Shaping a nanobody against a Clostridium DUF2383 protein

This site on the DUF2383 domain-containing protein from Clostridium poses a mixed chemical problem. Aromatic rings lie among acidic side chains and lysines on a largely helical surface, so a binder must cover greasy patches while leaving nearby charges with water or a polar partner.

Target sequence: MYTIIDLIDKLISIEKNSEEGYTIVSENKELSERVRIIAKVFAKKHRRHADKYADIKRKIDLDVNIEIDFFTYDKAAKLIYEFVKLKRTNVVYSNVKDVVDTALRFQKEGLSLLLSIHGLLIKSHADIGTENYKILSDIIAEEKKHIRELEKLKNESA

Starting nanobody: QVQLQESGGGLVQAGGSLRLSCAASGNTFSINAMGWYRQAPGKEREFVASIFSNGRTSYADSVKGRFTISRDNAKNTVYLQMNSLKPEDTAVYYCAVRVPGSSDLGPGTIYWGQGTQVTVSS

Structure prediction before any mutation:
């Protein structure tokens, strides 16, 4: 059975994978101290997001956890898979600007992913309870806030 | 690879019944879900019913209480018993099966039948 909880689990995995990736950068002594410090900050932010999504999952009322048909679910899973593959592209982290620009690009692509999944669920399950819609909307709002924080950081490091 | 063969469609009077069948062949061991979708002219394909390898079933609200999905594991065949048919049920009905992907984050593969026409006259 496929549900919104299953999709949230995939989002948690993405956040944990991002945390791991930035942790590796933060421990790479071939990179400058400034690059390593900012990567450590980003790793902690992704950990906080994973924990927030886990909290959201734990608070979901099972009465609103509507089943998603397996064709719609696999369309969402394909979007997630394509997103994960993009993050495997070789990226060179030579300075703070590169780290911030890469983080901002990934975050915007993640928001685009969430918006696409949200649209699939509405089109395919117009009677999805308002609670499931609110859950995805809250996640989207948090990701937009993170983008604003990264854009501020980008402007300050210019 | 999985091949699907549908049967049982046709013309029926409102209030009547039809039973659709879909036989799966090929690499059927990995199938974890089987189901039916339908598409009326000018509309998007919509979910009708599914049955999972653990026996759990799911139905679209529009067909609950009238349609029953079942599976014969020995024959790798899924059935859709459609009772109390309405003109609104007129559509091409597609069998679909899902084979899981190897990655936790990856999609499965969906195999589709060719479709069978169901026409319900008023």
């Amino acid at each position: 059975m496929y549900t919104i909880i299953d999709l949230i689990d995939k989002l948690i995995s993405i956040e944990k994978n991002s945390e791991e990736g930035y942790t590796i950068v933060s421990e790479n002594k071939e990179l400058s101290e400034r690059v390593r410090i900012i990567a450590k900050v980003f790793a902690k932010k992704h950990r906080r997001h994973a924990d927030k999504y886990a909290d959201i999952k734990r608070k979901i009322d099972l009465d609103v956890n509507i089943e998603i048909d397996f064709f719609t679910y696999d369309k969402a899973a394909k979007l997630i898979y394509e997103f994960v593959k993009l993050k495997r592209t070789n990226v060179v982290y030579s300075n703070v600007k590169d780290v911030v620009d890469t983080a901002l690009r990934f975050q915007k692509e993640g928001l685009s992913l969430l918006l696409s999944i949200h649209g699939l669920l509405i089109k395919s399950h117009a009677d999805i309870g308002t609670e499931n819609y609110k859950i995805l909307s809250d996640i989207i709002a948090e990701e937009k806030k993170h983008i604003r924080e990264l854009e501020k950081l980008k402007n300050e490091s210019a | 690879q999985v091949q699907l063969q549908e049967s049982g469609g046709g013309l029926v009077q409102a209030g009547g019944s039809l039973r659709l069948s879909c036989a799966a062949s090929g690499n059927t061991f990995s199938i974890n879900a089987m189901g039916w979708y339908r598409q009326a002219p000018g509309k998007e394909r919509e979910f009708v019913a599914s049955i999972f390898s653990n026996g759990r079933t799911s139905y679209a609200d529009s067909v609950k209480g009238r349609f029953t999905i079942s599976r014969d594991n020995a024959k790798n065949t899924v059935y859709l018993q459609m009772n109390s048919l309405k003109p609104e049920d007129t559509a091409v009905y597609y069998c679909a099966v899902r084979v899981p992907g190897s990655s936790d984050l990856g999609p499965g593969t969906i195999y589709w039948g060719q479709g069978t026409q169901v026409t319900v006259s008023s």

All structures and binding effects here are computed rather than measured. Numbering is sequential along each chain, not by an antibody scheme. Each design is made from, and compared with, the best so far, called the baseline, and only improvements carry forward.

1. Problem: Would Asn32Tyr in CDR1 be expected to mature affinity? Solution: No, predicted affinity erodes sharply. Asn32 hydrogen-bonds to target Tyr2, and the bulkier tyrosine may not fit there. The variant cannot be placed reliably, so its contacts are unknown.

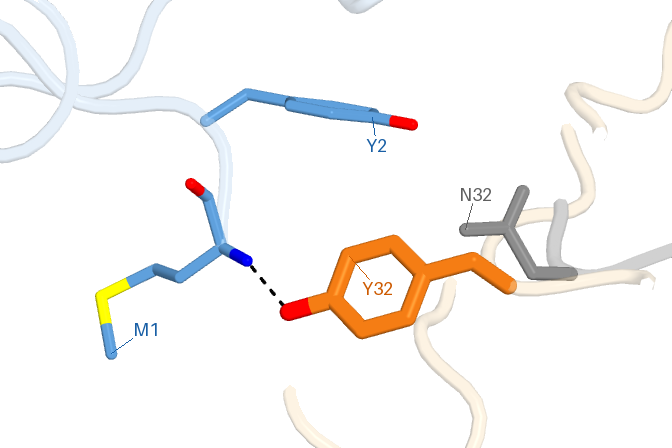
Asn32Tyr beside target Met1 and Tyr2, with the old side chain gray, the new one orange and target residues blue. These views use one predicted model apiece and draw its polar contacts as dashes; the description keeps to bonds found in a majority of the models.

2. Problem: Is a design with Ser58Gly, Leu105Val and Thr109Asp expected to keep, gain or lose binding? Solution: A large loss is predicted. In the baseline, Ser58 hydrogen-bonds to target Glu67, Leu105 rests against target Lys10, and Thr109 grazes target Asp74. A lost bond or repulsion between acids could matter, but no dependable complex emerges to show it.

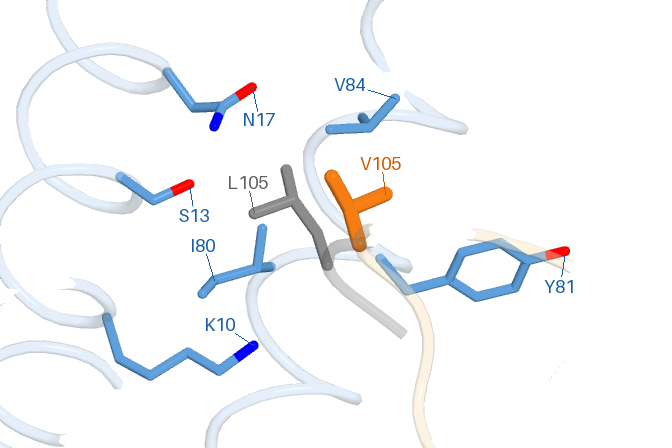
Leu105Val near target Lys10, Ser13, Tyr81 and Val84.

3. Problem: How does Pro107Ile in CDR3 affect modelled affinity? Solution: Modelled affinity decreases greatly. Proline lies against target Ala77, Lys78 and Tyr81, while isoleucine leaves the binding geometry uncertain. The proline ring may help shape the loop.

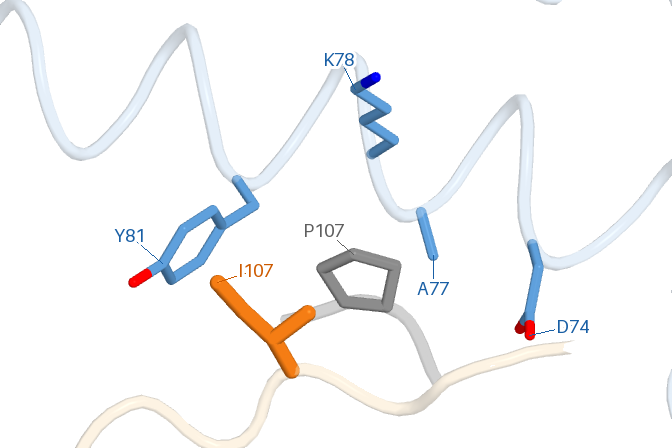
Pro107Ile laid onto the earlier pose, near target Ala77, Lys78 and Tyr81.

4. Problem: Would Phe52Glu, Arg56Lys and Ser58Phe in CDR2 disrupt predicted binding? Solution: Yes, severe disruption is predicted. Phe52 covers target Met1 and Tyr2, while Arg56 forms a salt bridge and Ser58 a hydrogen bond with target Glu67. The new contacts are unresolved, but the replacements plausibly mismatch both patches.

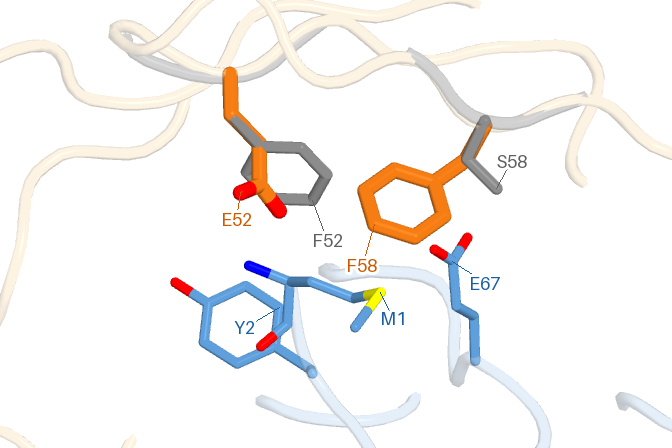
Phe52Glu and Ser58Phe laid onto the earlier pose, near target Met1, Tyr2 and Glu67.

5. Problem: Is the Arg98Val design predicted to bind less or more avidly than the baseline? Solution: Far less avidly, by computation. Arg98 in CDR3 hydrogen-bonds to target Tyr2, touches target Phe70 and pairs its charge with target Asp74. Valine is short and nonpolar, which may explain why no convincing complex forms.

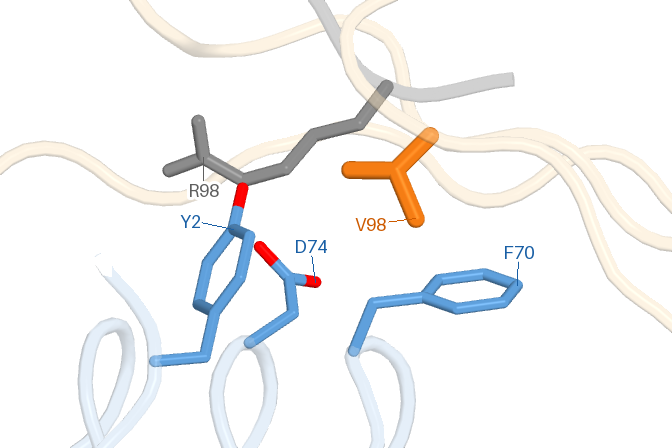
Arg98Val with target Tyr2, Phe70 and Asp74.

6. Problem: Would Gly108Leu in CDR3 be expected to mature affinity? Solution: No, computed affinity erodes badly. The glycine backbone hydrogen-bonds to target Asp74. Leucine may crowd or reshape the loop, though its placement is uncertain.

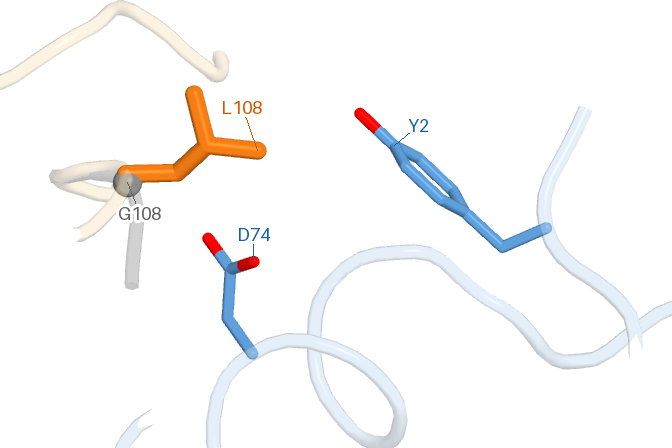
Gly108Leu laid onto the earlier pose, near target Tyr2 and Asp74.

7. Problem: Should we expect Gly35Phe in CDR1 to keep, gain or lose binding? Solution: A heavy loss is expected. Gly35 only brushes target Phe70, but that need not leave room for another ring. The variant has no trustworthy pose, so crowding remains an inference.

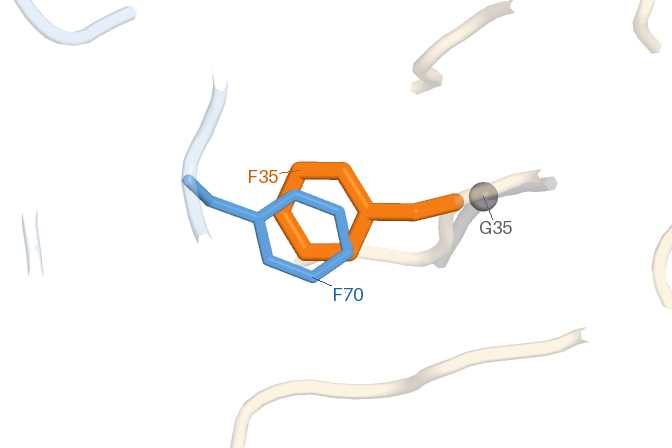
Gly35Phe laid onto the earlier pose, beside target Phe70.

8. Problem: What do Arg56Leu, Ser58Arg and Leu105Gly do to predicted affinity? Solution: Predicted affinity falls steeply. Both original partners of target Glu67 are replaced, and the side chain against target Lys10 disappears. With the new interface unresolved, no single replacement can be blamed.

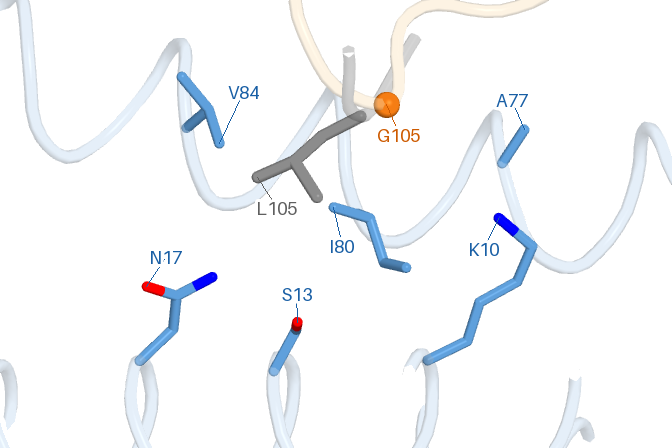
Leu105Gly near target Lys10, Ser13, Ile80 and Val84.

9. Problem: Would Gly35Gln, Phe52Trp and Leu105Val disrupt modelled binding? Solution: Yes, modelled binding suffers greatly. The original residues meet target Phe70, Met1, Tyr2 and Lys10, whereas the variant cannot be positioned with confidence. Extra bulk at binder position 35 or 52 is one possible cause.

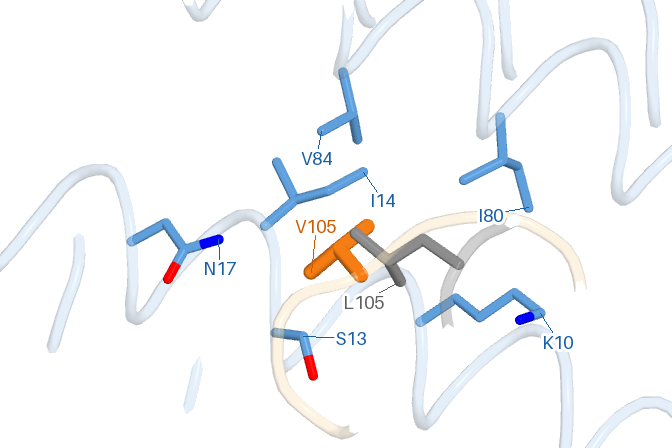
Leu105Val near target Lys10, Ile14 and Val84.

10. Problem: Is Gly106Val in CDR3 expected to make binding less or more avid? Solution: More avid binding is predicted, and this becomes the baseline. Glycine skims target Lys10, Ala77 and Tyr81, while valine skims only Tyr81. These contacts do not explain the gain, though valine might restrain the loop.

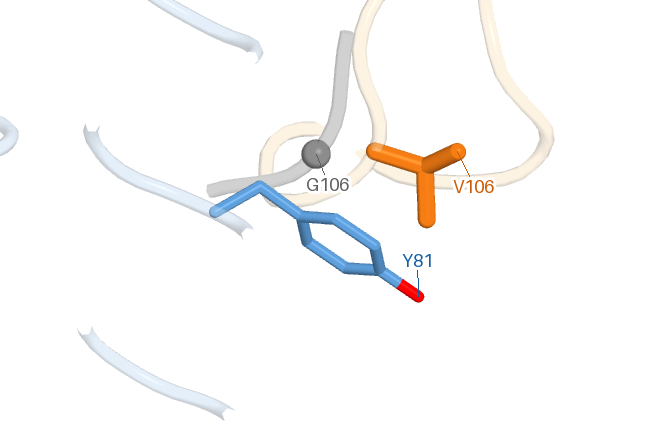
Gly106Val beside target Tyr81.

11. Problem: Would Ala96Tyr in CDR3 mature predicted affinity? Solution: No, predicted affinity erodes severely. Alanine's methyl group sits against target Phe70, probably leaving too little space for tyrosine. No reliable arrangement is found for the variant.

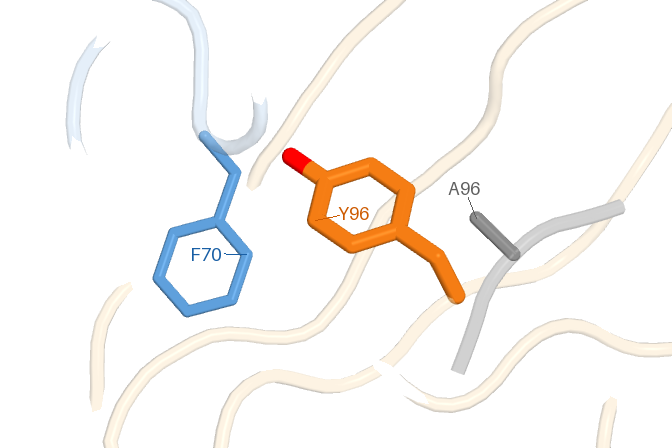
Ala96Tyr beside target Phe70.

12. Problem: Is Ser50Pro in CDR2 expected to keep, gain or lose binding? Solution: A large loss is expected. Both residues contact target Phe70, but binder Gly108 loses its backbone hydrogen bond to target Asp74. Proline may distort the strand and shift the interface.

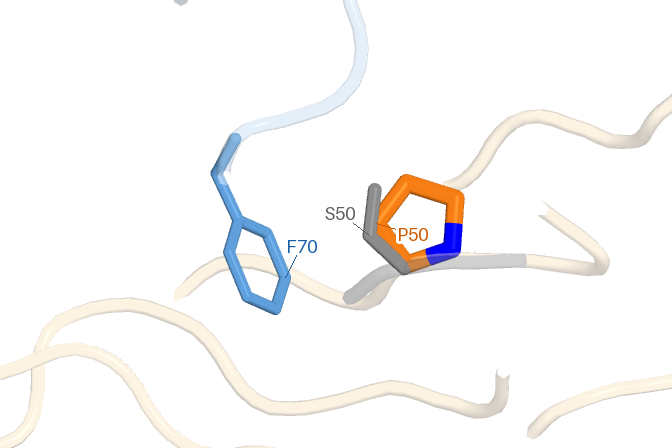
Ser50Pro beside target Phe70.

13. Problem: How does Phe52Tyr affect computed affinity? Solution: Computed affinity increases, and Tyr52 joins Val106 in the baseline. Either ring lies against target Met1, Tyr2 and Phe70, so the contacts leave the gain unexplained. The hydroxyl might suit a partly exposed position.

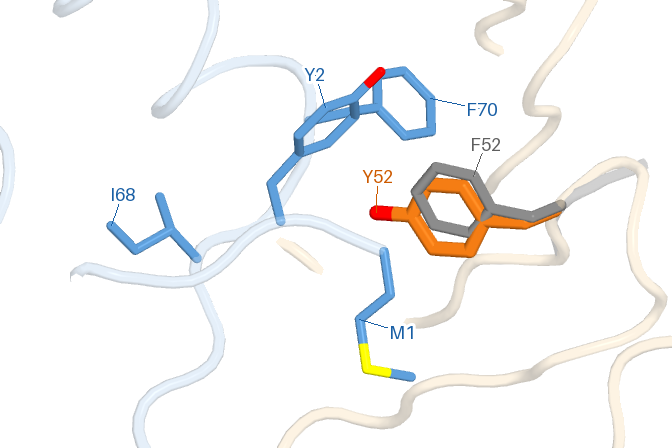
Phe52Tyr with target Met1, Tyr2, Ile68 and Phe70.

14. Problem: Would Leu105Met disrupt predicted binding? Solution: No, predicted binding looks undisturbed, and the baseline keeps leucine. Leucine here lightly touches target Lys10 and Tyr81. Methionine also reaches target Ser13, Ile80 and Val84, perhaps too glancingly to help.

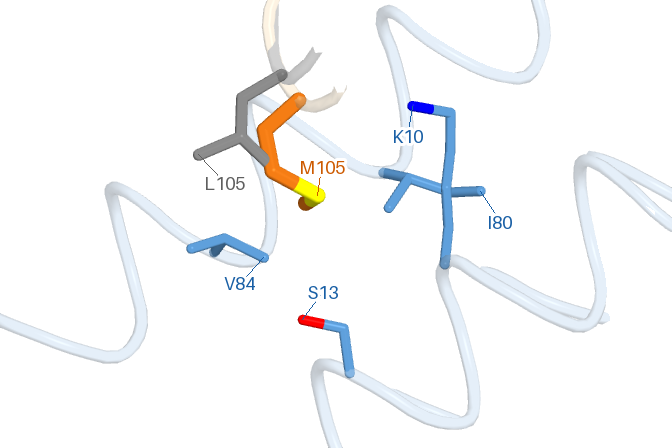
Leu105Met with target Lys10, Ser13, Ile80 and Val84.

15. Problem: Is a design with Arg98His, Leu105Met and Ile110Leu predicted to bind less or more avidly? Solution: About equally avidly, by computation, so the baseline stands. His98 trades the salt bridge with target Asp74 for a hydrogen bond, keeps arginine's other contacts and adds target Tyr73. Met105 meets target Lys10, Ile14 and Val84, Leu110 adds target Phe71 to Phe70, and binder Tyr37 gains a hydrogen bond to the Phe70 backbone. Possibly offsetting this, binder Val106, Pro107 and Gly108 loosen from target Tyr81, Ala77 and Asp74, respectively.

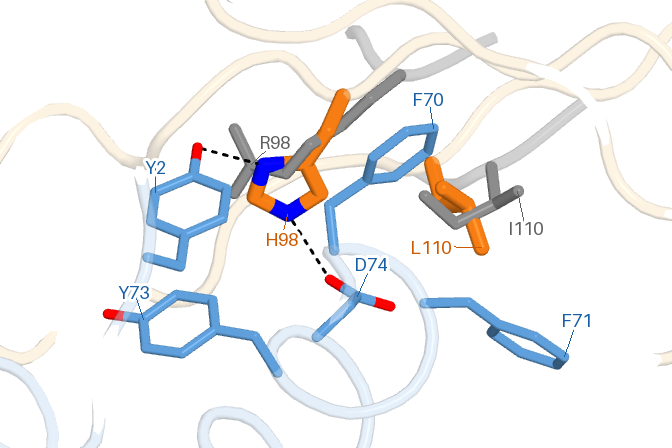
Arg98His and Ile110Leu with target Tyr2, Phe70, Phe71, Tyr73 and Asp74.

16. Problem: Would Arg98His, Asp104Val and Ile110Leu be expected to mature affinity? Solution: Yes, predicted affinity improves, and all three enter the baseline. His98, Leu110 and Tyr37 behave as in design 15, with the same losses along CDR3. Val104 keeps the backbone hydrogen bond to target Lys10 and now nestles against that residue, while binder Leu105 settles onto target Lys10 and Ser13. Valine may suit lysine's hydrocarbon stem, but the two designs also differ at position 105, so its contribution is not isolated.

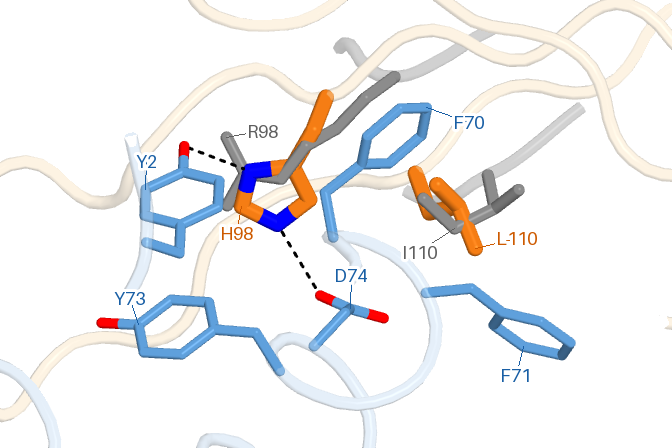
Arg98His and Ile110Leu amid target Tyr2, Phe70, Phe71, Tyr73 and Asp74.

17. Problem: Are Asn32Arg, Ala96Gly and Gly108Leu together expected to keep, gain or lose binding? Solution: A large loss is predicted. Asn32 hydrogen-bonds to target Tyr2, Ala96 contacts target Phe70, and Gly108 grazes target Asp74 and Lys78. The new contacts cannot be assigned, though design 6 suggests that Gly108Leu alone could account for the loss.

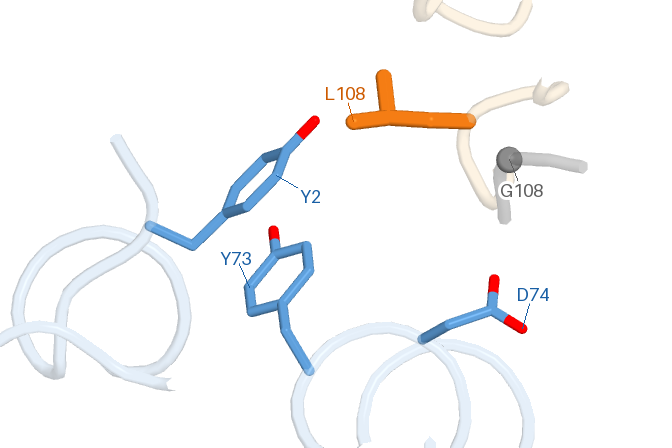
Gly108Leu near target Tyr2, Tyr73 and Asp74.

The overall best is design 16, carrying Phe52Tyr, Arg98His, Asp104Val, Gly106Val and Ile110Leu. It is predicted to be far better than the start, with a confidently modelled interface.

Final nanobody: QVQLQESGGGLVQAGGSLRLSCAASGNTFSINAMGWYRQAPGKEREFVASIYSNGRTSYADSVKGRFTISRDNAKNTVYLQMNSLKPEDTAVYYCAVHVPGSSVLVPGTLYWGQGTQVTVSS

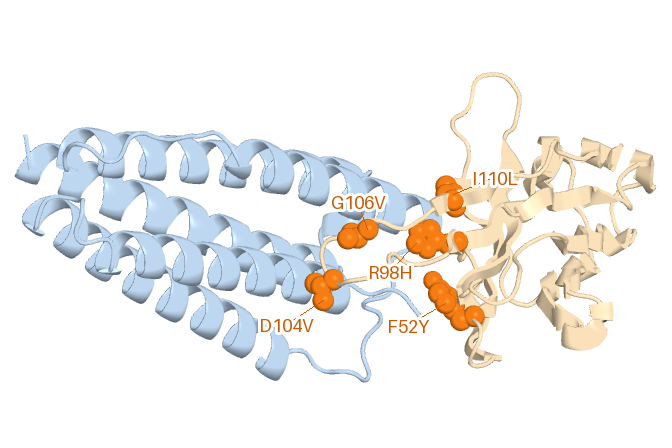
The final complex, with the target pale blue, the binder pale orange and side chains that differ from the start as orange spheres.

The predictions favor enclosing target Phe70 with the binder's small Ala33, Gly35, Ser50 and Ala96, while Leu110 and framework Tyr37 and Trp112 cover target Phe71. They also favor polar partners: binder Asn32 for target Tyr2, Tyr37 for target Asp69, and Ser58 for target Glu67. Binder position 98 appears to need a side chain that bonds to both target Tyr2 and Asp74, as arginine and histidine do.

Elsewhere on the binder, the favored combination is tyrosine at 52, over the target's N-terminus, and a nonpolar Val104, Leu105, Val106 and Pro107 stretch along its helices. The predictions argue against bulky replacements at binder positions 32, 35, 96 and 108, proline at 50, valine at 98 and isoleucine at 107.